The target was a bacterial ATP-binding protein with this sequence: MHILKIKSEITNISQVESLIDNVCADLNISEDLYGNILIAVTEAANNAIVHGNAQNADKGVEFIVDRLNNELVFSVTDEGNGFDYDQLPDPTAPENIEKPDGRGIFLMKNLSDKIEFLENGSKVNITFALHE

The starting binder was this nanobody, numbered sequentially along its chain: QVQLVESGGALVQPGGSLRLSCAASGRTSGIAVLRWYRQAPGKEREWVAYISYILGRSLYEDSVKGRFTISRDDARNTVYLQMNSLKPEDTAVYYCAAFVFENNKLKTYWGQGTQVTVSS

Modelled complex:
């Protein structure tokens, strides 16, 4: 299990990049699954900082990485309002794919095996199946 | 398919500068992200710099922030890593990797690497 908390500044996503690489190296993740994890979790970090916390440096984003059986789960939690469910658009709706933030949600869904939006959109669980 | 070729690695004194190139060929239109990595002998490969083709955003590993700059030249299908204020701990083989959309998933392609040595 890995835990990382960062301030809501875009440059701090670099710590998420290092977290992903450390986790993937520890688990000997395949090259193509590695790319899927990297892009999906990086987009989750961007969404949490930009849309969840509105780049408010006083608000953090917490990353919890856990392996349960043959699944790797990234939990990304921001400190945004828990009542912004309607501002977290359906990632599969065609009109949301054209927007930059809608494209990120689309990527997270298509590159992962499961995605769950929790706490009215302030938490997302992104699951990758480990088929080894 | 995407092929990547790195160049520009050299021996340089501490405090010096180098510019590395990662030339991409093949089906380059699907590249989503390009990253530079480095690997010193006996150590694990580590990421160095990241550029998103989707967002245009660049990110840097903490030990190189302020010293390295990643940039792209779309006309040449080439990504550069400008390395300034080089230190002996920057000595490594430097690789580029492209993460490319294929069939709604990402495929990872690696270059062969270029040696950077920082020594008196």
């Amino acid at each position: 299990m890995h835990i990382l908390k960062i301030k809501s500044e875009i440059t701090n996503i670099s710590q998420v990049e290092s977290l992903i690489d450390n986790v993937c190296a520890d688990l000997n993740i395949s090259e193509d699954l590695y790319g899927n994890i990297l892009i999906a979790v990086t987009e989750a970090a961007n969404n949490a900082i930009v849309h969840g916390n509105a780049q408010n440096a006083d608000k953090g984003v917490e990353f919890i990485v856990d392996r349960l059986n043959n699944e790797l789960v990234f939990s990304v939690t921001d400190e945004g309002n828990g009542f912004d469910y309607d501002q977290l658009p359906d990632p599969t709706a065609p009109e949301n794919i054209e927007k930059p933030d809608g494209r990120g949600i689309f990527l997270m869904k298509n590159l992962s095996d499961k995605i769950e939006f929790l706490e009215n959109g302030s938490k997302v669980n992104i699951t990758f199946a480990l088929h080894e | 398919q995407v092929q990547l070729v790195e160049s520009g690695g050299a021996l340089v004194q501490p405090g010096g500068s180098l510019r590395l190139s990662c030339a991409a060929s093949g089906r380059t239109s699907g590249i989503a992200v390009l990253r530079w990595y480095r690997q010193a002998p006996g150590k694990e490969r580590e990421w160095v710099a990241y550029i998103s083709y989707i967002l245009g955003r660049s990110l840097y590993e903490d030990s190189v922030k302020g010293r390295f700059t990643i940039s792209r030249d779309d006309a040449r299908n080439t990504v550069y890593l400008q390395m300034n204020s080089l230190k002996p701990e920057d000595t490594a083989v430097y690789y580029c990797a492209a993460f490319v959309f294929e069939n709604n998933k990402l495929k990872t392609y690696w270059g062969q690497g270029t040696q950077v040595t920082v020594s008196s």

All structures, and all judgments of whether a mutation strengthened, weakened or preserved binding, were computed rather than measured.

The first variant carried L55R in the binder's CDR2 loop, where Leu55 only grazed the target's Glu43. With this mutation, the binder was predicted to bind far worse than the starting design, which remained the reference, the best design so far. Arg55 formed a salt bridge with Glu43 and lay against the target's Asn46, while the binder's Ile54 and Phe101 gained contacts with the target's Arg103 and Phe106, respectively. These contacts did not explain the loss: an attractive-looking salt bridge is no guarantee of a better design.

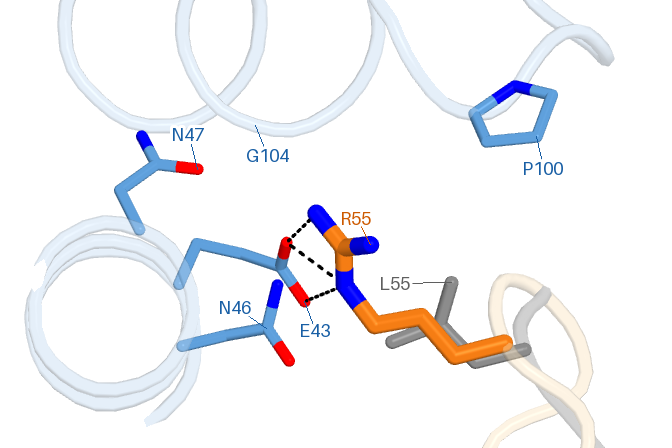
L55R is shown near target Glu43, Asn46 and Asn47, with the old side chain in gray, the new one in orange and target residues in blue. Each close-up shows one of several predicted models, with close polar atoms joined by dashes; the text goes by what most predictions agree on, which may be fewer bonds.

The next mutation was T108I in CDR3, where Thr108 had hydrogen-bonded to the backbone of the target's Glu31. The resulting complex was predicted to be tighter, and this variant became the reference. Ile108 rested against the target's Glu31 and Tyr34, and the binder's Ile54 picked up a contact with the target's Arg103. Isoleucine keeps threonine's branched shape but has no hydroxyl, so nonpolar contact beside the tyrosine ring was probably worth more than the hydrogen bond.

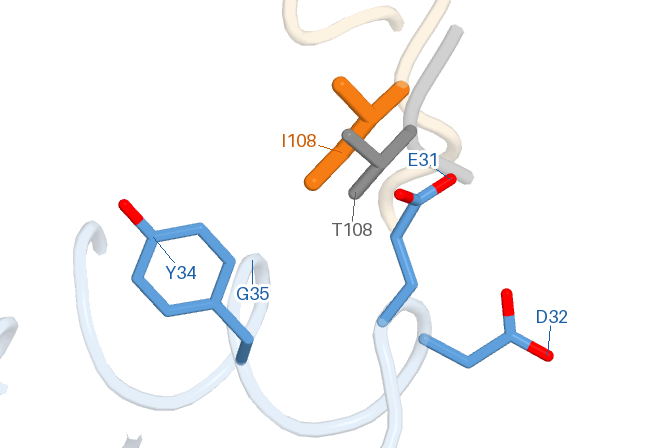
T108I is shown beside target Glu31, Asp32, Tyr34 and Gly35.

I54L altered the CDR2 residue that now leaned on the target's Arg103. Under this mutation, the computed affinity hardly moved, and Ile54 was kept. Leu54 still lay against Arg103 and also hydrogen-bonded to it through its own backbone. The two side chains have the same size and differ only in branching, which this site apparently tolerated.

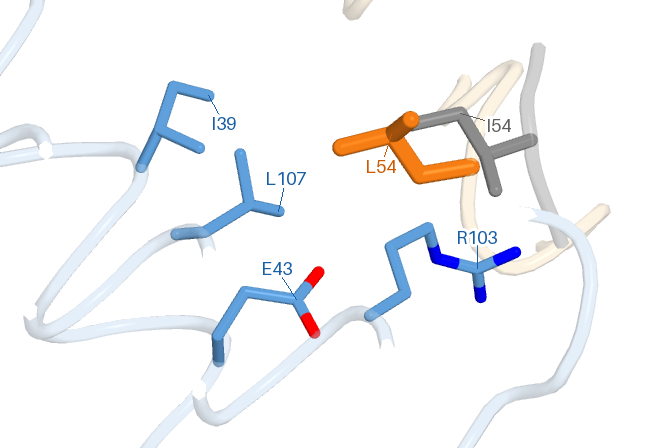
I54L is shown among target Ile39, Glu43, Arg103 and Leu107.

N104P replaced a CDR3 asparagine whose backbone hydrogen-bonded to the target's Asn110. Set side by side, variant and reference were predicted to bind about equally, so Asn104 stayed. Pro104 lost that bond and only brushed the target's Asn110 and Leu111, while the binder's Ile108 gained contact with the target's Gly35. Either the bond mattered little, or proline's stiffening of the loop helped offset its loss.

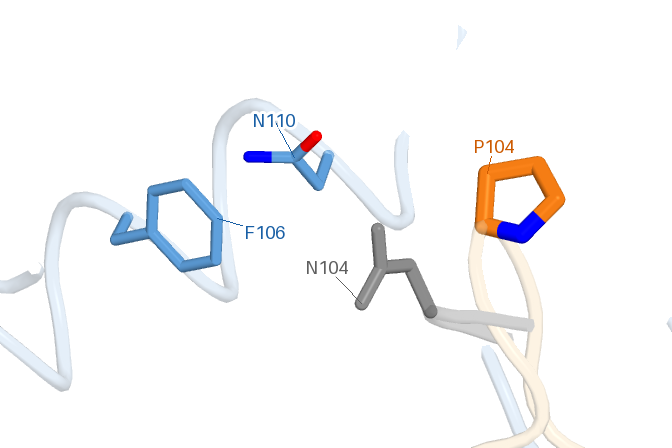
N104P is shown next to target Phe106 and Asn110.

R35N changed a CDR1 residue with several partners on the target: Arg35 formed salt bridges with Glu17 and Asp21, hydrogen-bonded to Tyr34 and lay against Leu38. The binder ended up with far worse predicted binding, and the reference stood. The variant could not be placed reliably on the target, so its contacts were unknown. Asparagine is short and neutral, and presumably could not stand in for a long, positive side chain spanning two acids.

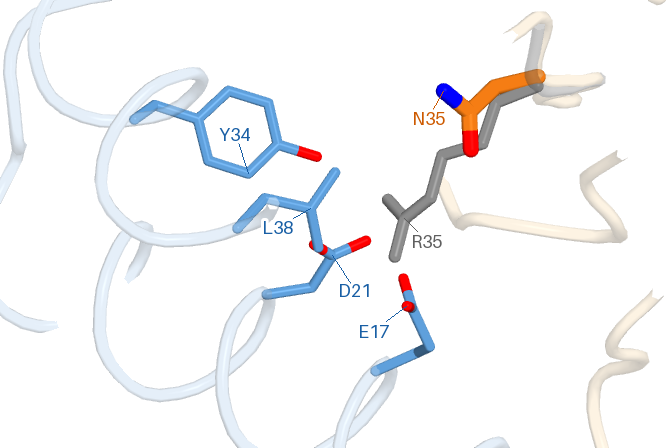
R35N is laid onto the reference's pose, with target Glu17, Asp21, Tyr34 and Leu38.

R35W and I108H came together, replacing the arginine that paired with the target's Glu17 and Asp21 and the isoleucine that touched its Glu31 and Tyr34. The complex was computed to be far looser than with the reference, and neither mutation was kept. No dependable binding geometry emerged. Tryptophan offers bulk without positive charge, and histidine is more polar than isoleucine. Either could have hurt, and this variant could not separate their effects.

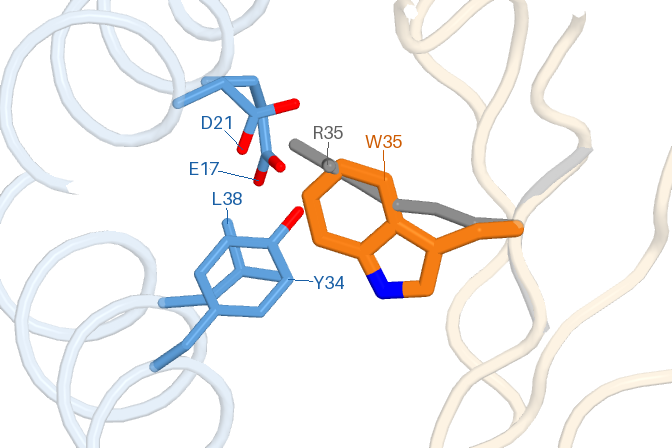
R35W is overlaid on the reference's pose beside target Glu17, Asp21, Tyr34 and Leu38.

Another variant combined R35E, facing the same two acids, with L59R in CDR2, where Leu59 had rested on the target's Ile13 and Glu17. Under this pair, predicted affinity fell steeply, leaving the reference unchanged. The binder's position on the target was uncertain. Glu35 would probably be repelled by the acids, and Arg59 would bring charge into a spot that had held a nonpolar side chain, but their shares of the loss were unknown.

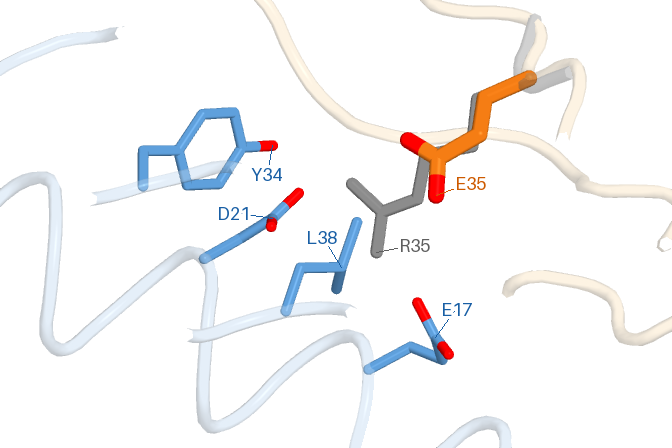
R35E is placed in the reference's pose near target Glu17, Asp21, Tyr34 and Leu38.

L59N was paired with F101L. Leu59 sat against the target's Ile13 and Glu17, whereas Phe101, in CDR3, made only slight contact with its Leu107. Against the reference, the variant was expected to bind far more weakly, and it was set aside. There was no trustworthy model of its interface. Asparagine is close to leucine in size but polar, so lost nonpolar contact at position 59 was a plausible cause, although removing the ring at 101 may also have contributed.

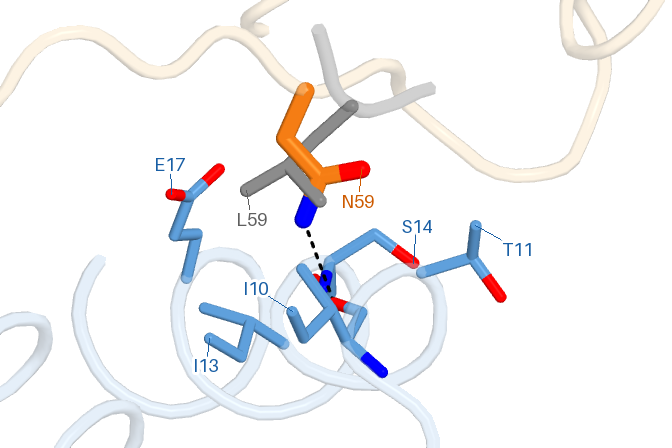
L59N is shown with target Ile10, Thr11, Ile13, Ser14 and Glu17.

I108Y put an aromatic ring where Ile108 met the target's Glu31 and Tyr34. The binder came out far worse in predicted binding, so Ile108 was retained. No reliable arrangement of the complex was found. Since isoleucine had improved on threonine, the site seemed to suit a compact nonpolar group, and tyrosine may simply have been too large.

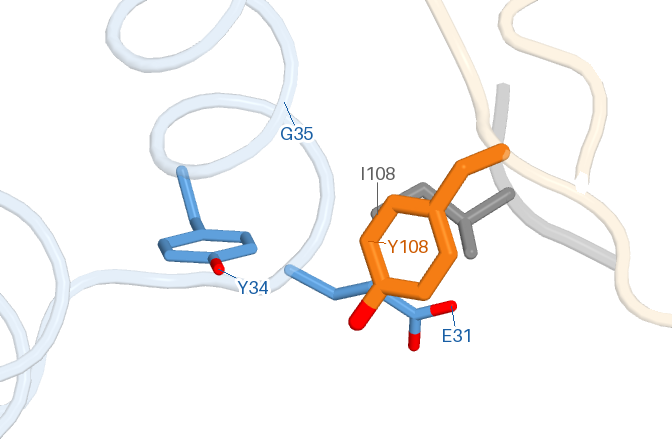
I108Y is shown beside target Glu31, Tyr34 and Gly35.

R35Y exchanged the arginine that engaged the target's Glu17, Asp21, Tyr34 and Leu38 for a tyrosine. This complex was predicted to be much looser than the reference's, and the mutation was dropped. Its contacts could not be assigned with confidence. Tyrosine can donate a hydrogen bond and cover nonpolar surface but cannot form arginine's salt bridges, which pointed to charge as an important missing feature.

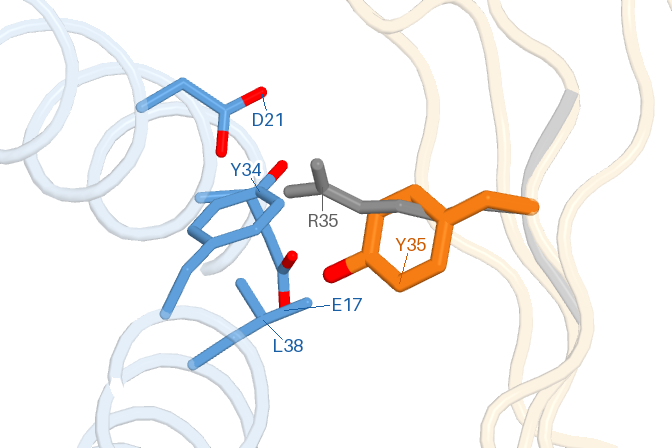
R35Y is superimposed on the reference's pose, with target Glu17, Asp21, Tyr34 and Leu38.

R35M and L59S together replaced the binder's partner for the target's Glu17 and Asp21 and the leucine lying on the target's Ile13 and Glu17. Computed affinity dropped sharply, and the reference was kept. The variant had no well-defined position on the target. Methionine is long and flexible like arginine but uncharged, while serine has little of leucine's nonpolar surface. Both losses could have mattered, and neither was isolated here.

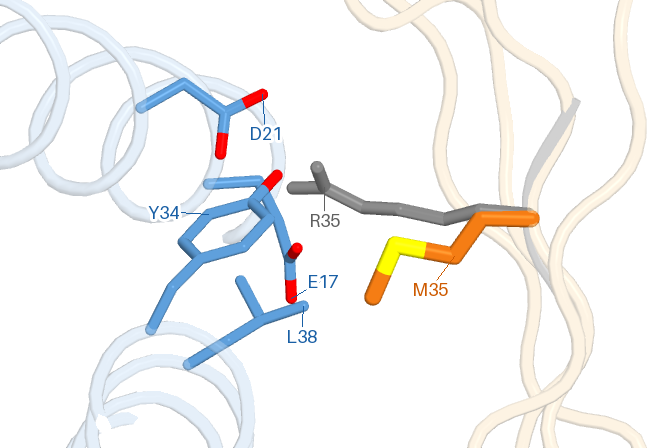
R35M is laid onto the reference's pose among target Glu17, Asp21, Tyr34 and Leu38.

R57N shortened a CDR2 residue that had touched the target's Ile10 and hydrogen-bonded to its Asn46. Compared with the reference, the variant was predicted to bind more tightly, and it took over as the reference. Asn57 scarcely reached Ile10. In CDR3, Phe101 gained contact with the target's Leu111, while Leu106 lost both its contact with Leu111 and its backbone hydrogen bond to the target's Asn36. The contacts did not account for the gain; perhaps arginine's charge or flexibility had been costly at this position.

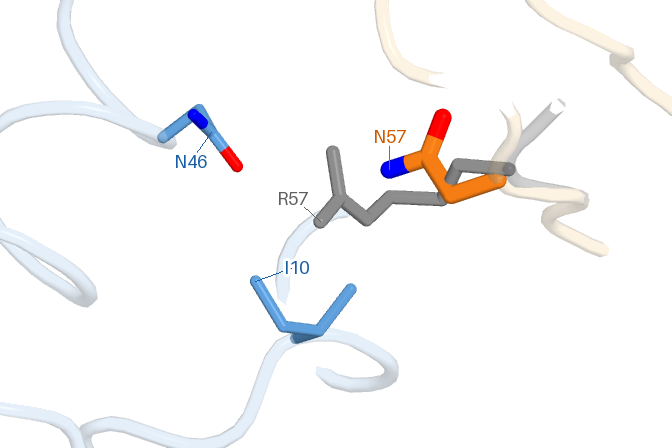
R57N is shown near target Ile10 and Asn46.

L59S was then made alone, in a reference whose Leu59 contacted the target's Thr11, Ile13 and Glu17. With serine there, the binder was predicted to bind far worse, so Leu59 stayed. No convincing model of the complex resulted. Because the binder's Arg35 was intact, this variant showed that L59S could do the damage by itself, probably because a small polar side chain left the surface around Ile13 uncovered.

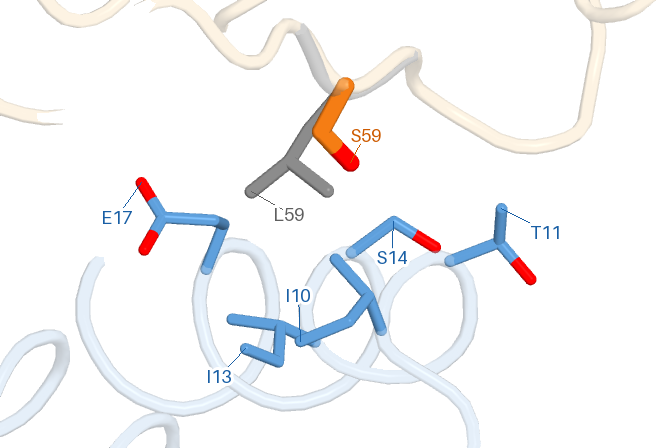
L59S is overlaid on the reference's pose, with target Ile10, Thr11, Ile13, Ser14 and Glu17.

N57Y replaced the asparagine that only skimmed the target's Ile10. The modelled complex was tighter than with the reference, and the mutation was carried forward. Tyr57 lay against the target's Ile10, Ile13 and Asn46 and hydrogen-bonded to Asn46, while the binder's Leu59 added a contact with the target's Ser14. Tyrosine likely suited this mixed surface because its ring could cover the two isoleucines while its hydroxyl offered a polar partner, all without arginine's charge.

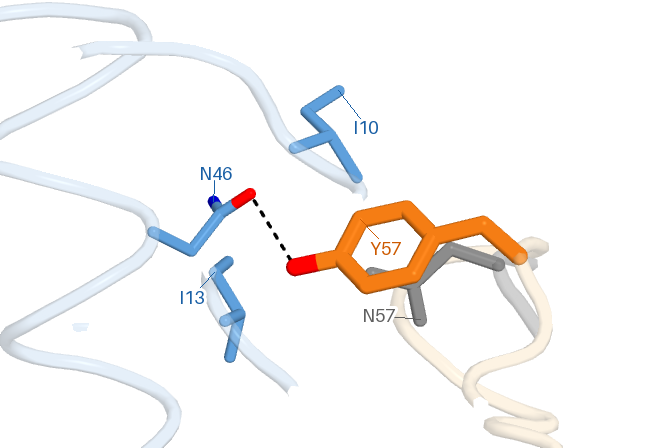
N57Y is shown with target Ile10, Ile13 and Asn46.

A32L in CDR1 was combined with L106V in CDR3. Ala32 had no consistent contact with the target, and Leu106 rested on the target's Gly35 and Ile39. Under these mutations, predicted affinity rose, and both entered the reference. Leu32 reached Ile39, while Val106 fitted against the target's Gly35, Asn36, Ile39 and Leu111 and restored the backbone hydrogen bond to Asn36. The binder's Phe101 also gained contact with the target's Phe106. Enlarging one side chain and trimming another may have improved the nonpolar fit around Ile39, but neither mutation could be credited alone.

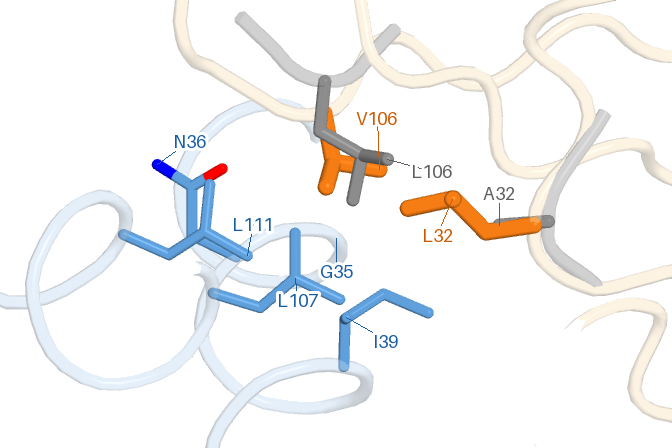
L106V and A32L are shown with target Gly35, Asn36, Ile39, Leu107 and Leu111.

F101M removed a CDR3 ring that by now touched the target's Phe106, Leu107 and Leu111. Variant and reference were expected to bind about the same, and Phe101 was kept. Of those three contacts, Met101 retained only Leu111, while the binder's Asn104 gained a backbone hydrogen bond to the target's Asn110. A flexible nonpolar side chain was apparently adequate here, perhaps helped by that bond.

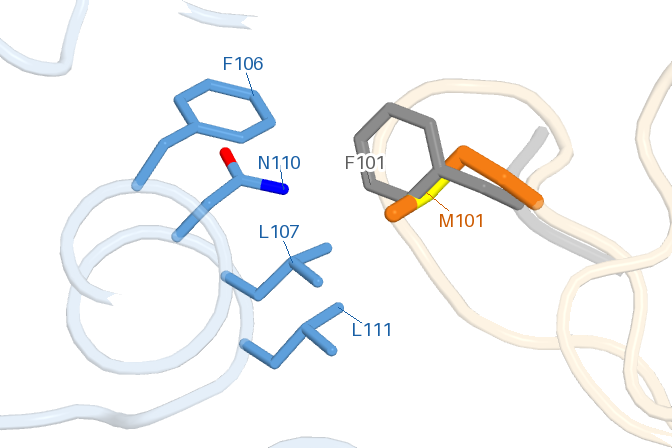
F101M is shown beside target Phe106, Leu107, Asn110 and Leu111.

I54R and L55K put two positive charges into CDR2. Ile54 had leaned on the target's Arg103 and made a backbone hydrogen bond to it, and Leu55 had lain against the target's Glu43 and Asn46. The binder ended up with about the same predicted binding, and the reference stood. Arg54 formed a salt bridge with Glu43 and touched the target's Leu107 and Arg103, close to the latter's positive charge. Lys55 contacted and hydrogen-bonded to Asn46. The binder's Tyr50 and Phe99 gained contacts with the target's Thr42 and Ile39, respectively, but Tyr57 lost its hold on the target's Ile13 and Asn46. Gains and losses plausibly cancelled.

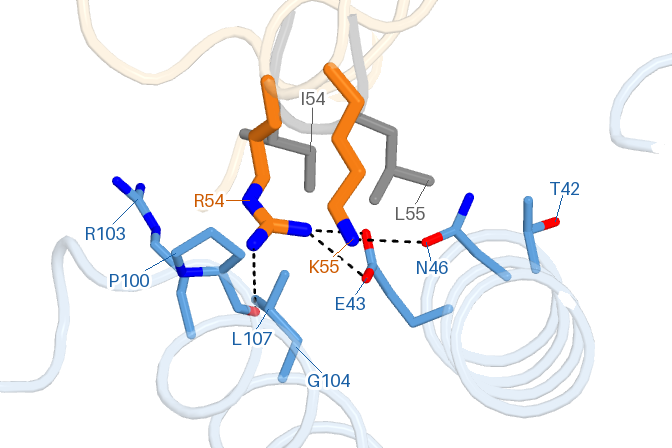
I54R and L55K are shown among target Thr42, Glu43, Asn46, Arg103 and Leu107.

The best design overall carried A32L, R57Y, L106V and T108I relative to the start. It was predicted to bind far better than the starting design, with a confidently modelled interface. Its sequence was: QVQLVESGGALVQPGGSLRLSCAASGRTSGILVLRWYRQAPGKEREWVAYISYILGYSLYEDSVKGRFTISRDDARNTVYLQMNSLKPEDTAVYYCAAFVFENNKVKIYWGQGTQVTVSS

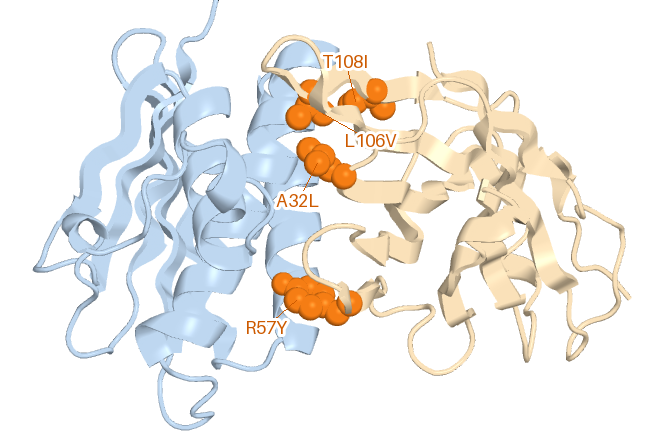
The final complex is shown with the target in pale blue, the binder in pale orange and the side chains that differ from the start as orange spheres.

Against this helical surface, the predictions favored keeping the binder's Arg35, whose long, positive side chain paired with the target's Glu17 and Asp21, and its Leu59, which covered the area around the target's Ile13. Every variant that replaced either fared far worse. They also favored tyrosine at binder position 57, against the target's Ile10, Ile13 and Asn46, and a compact nonpolar isoleucine at 108, beside the target's Tyr34. The binder's Leu32 and Val106 were favored as a pair around the target's Ile39. Its Val33, Tyr37, Trp47, Tyr50, Lys65, Phe99 and Trp110 also contacted the target but were never varied.

Binder positions 54, 101 and 104 were more forgiving, accepting leucine, methionine and proline, respectively, with little predicted change. The predictions argued against neutral or acidic residues at 35, serine and probably other polar residues at 59, a bulky ring at 108, and arginine introduced alone at 55. Neither variant that added a salt bridge to the target's Glu43 came out ahead. The favored binder preserved its charged anchor at position 35 and filled out the interface with uncharged side chains of well-matched size.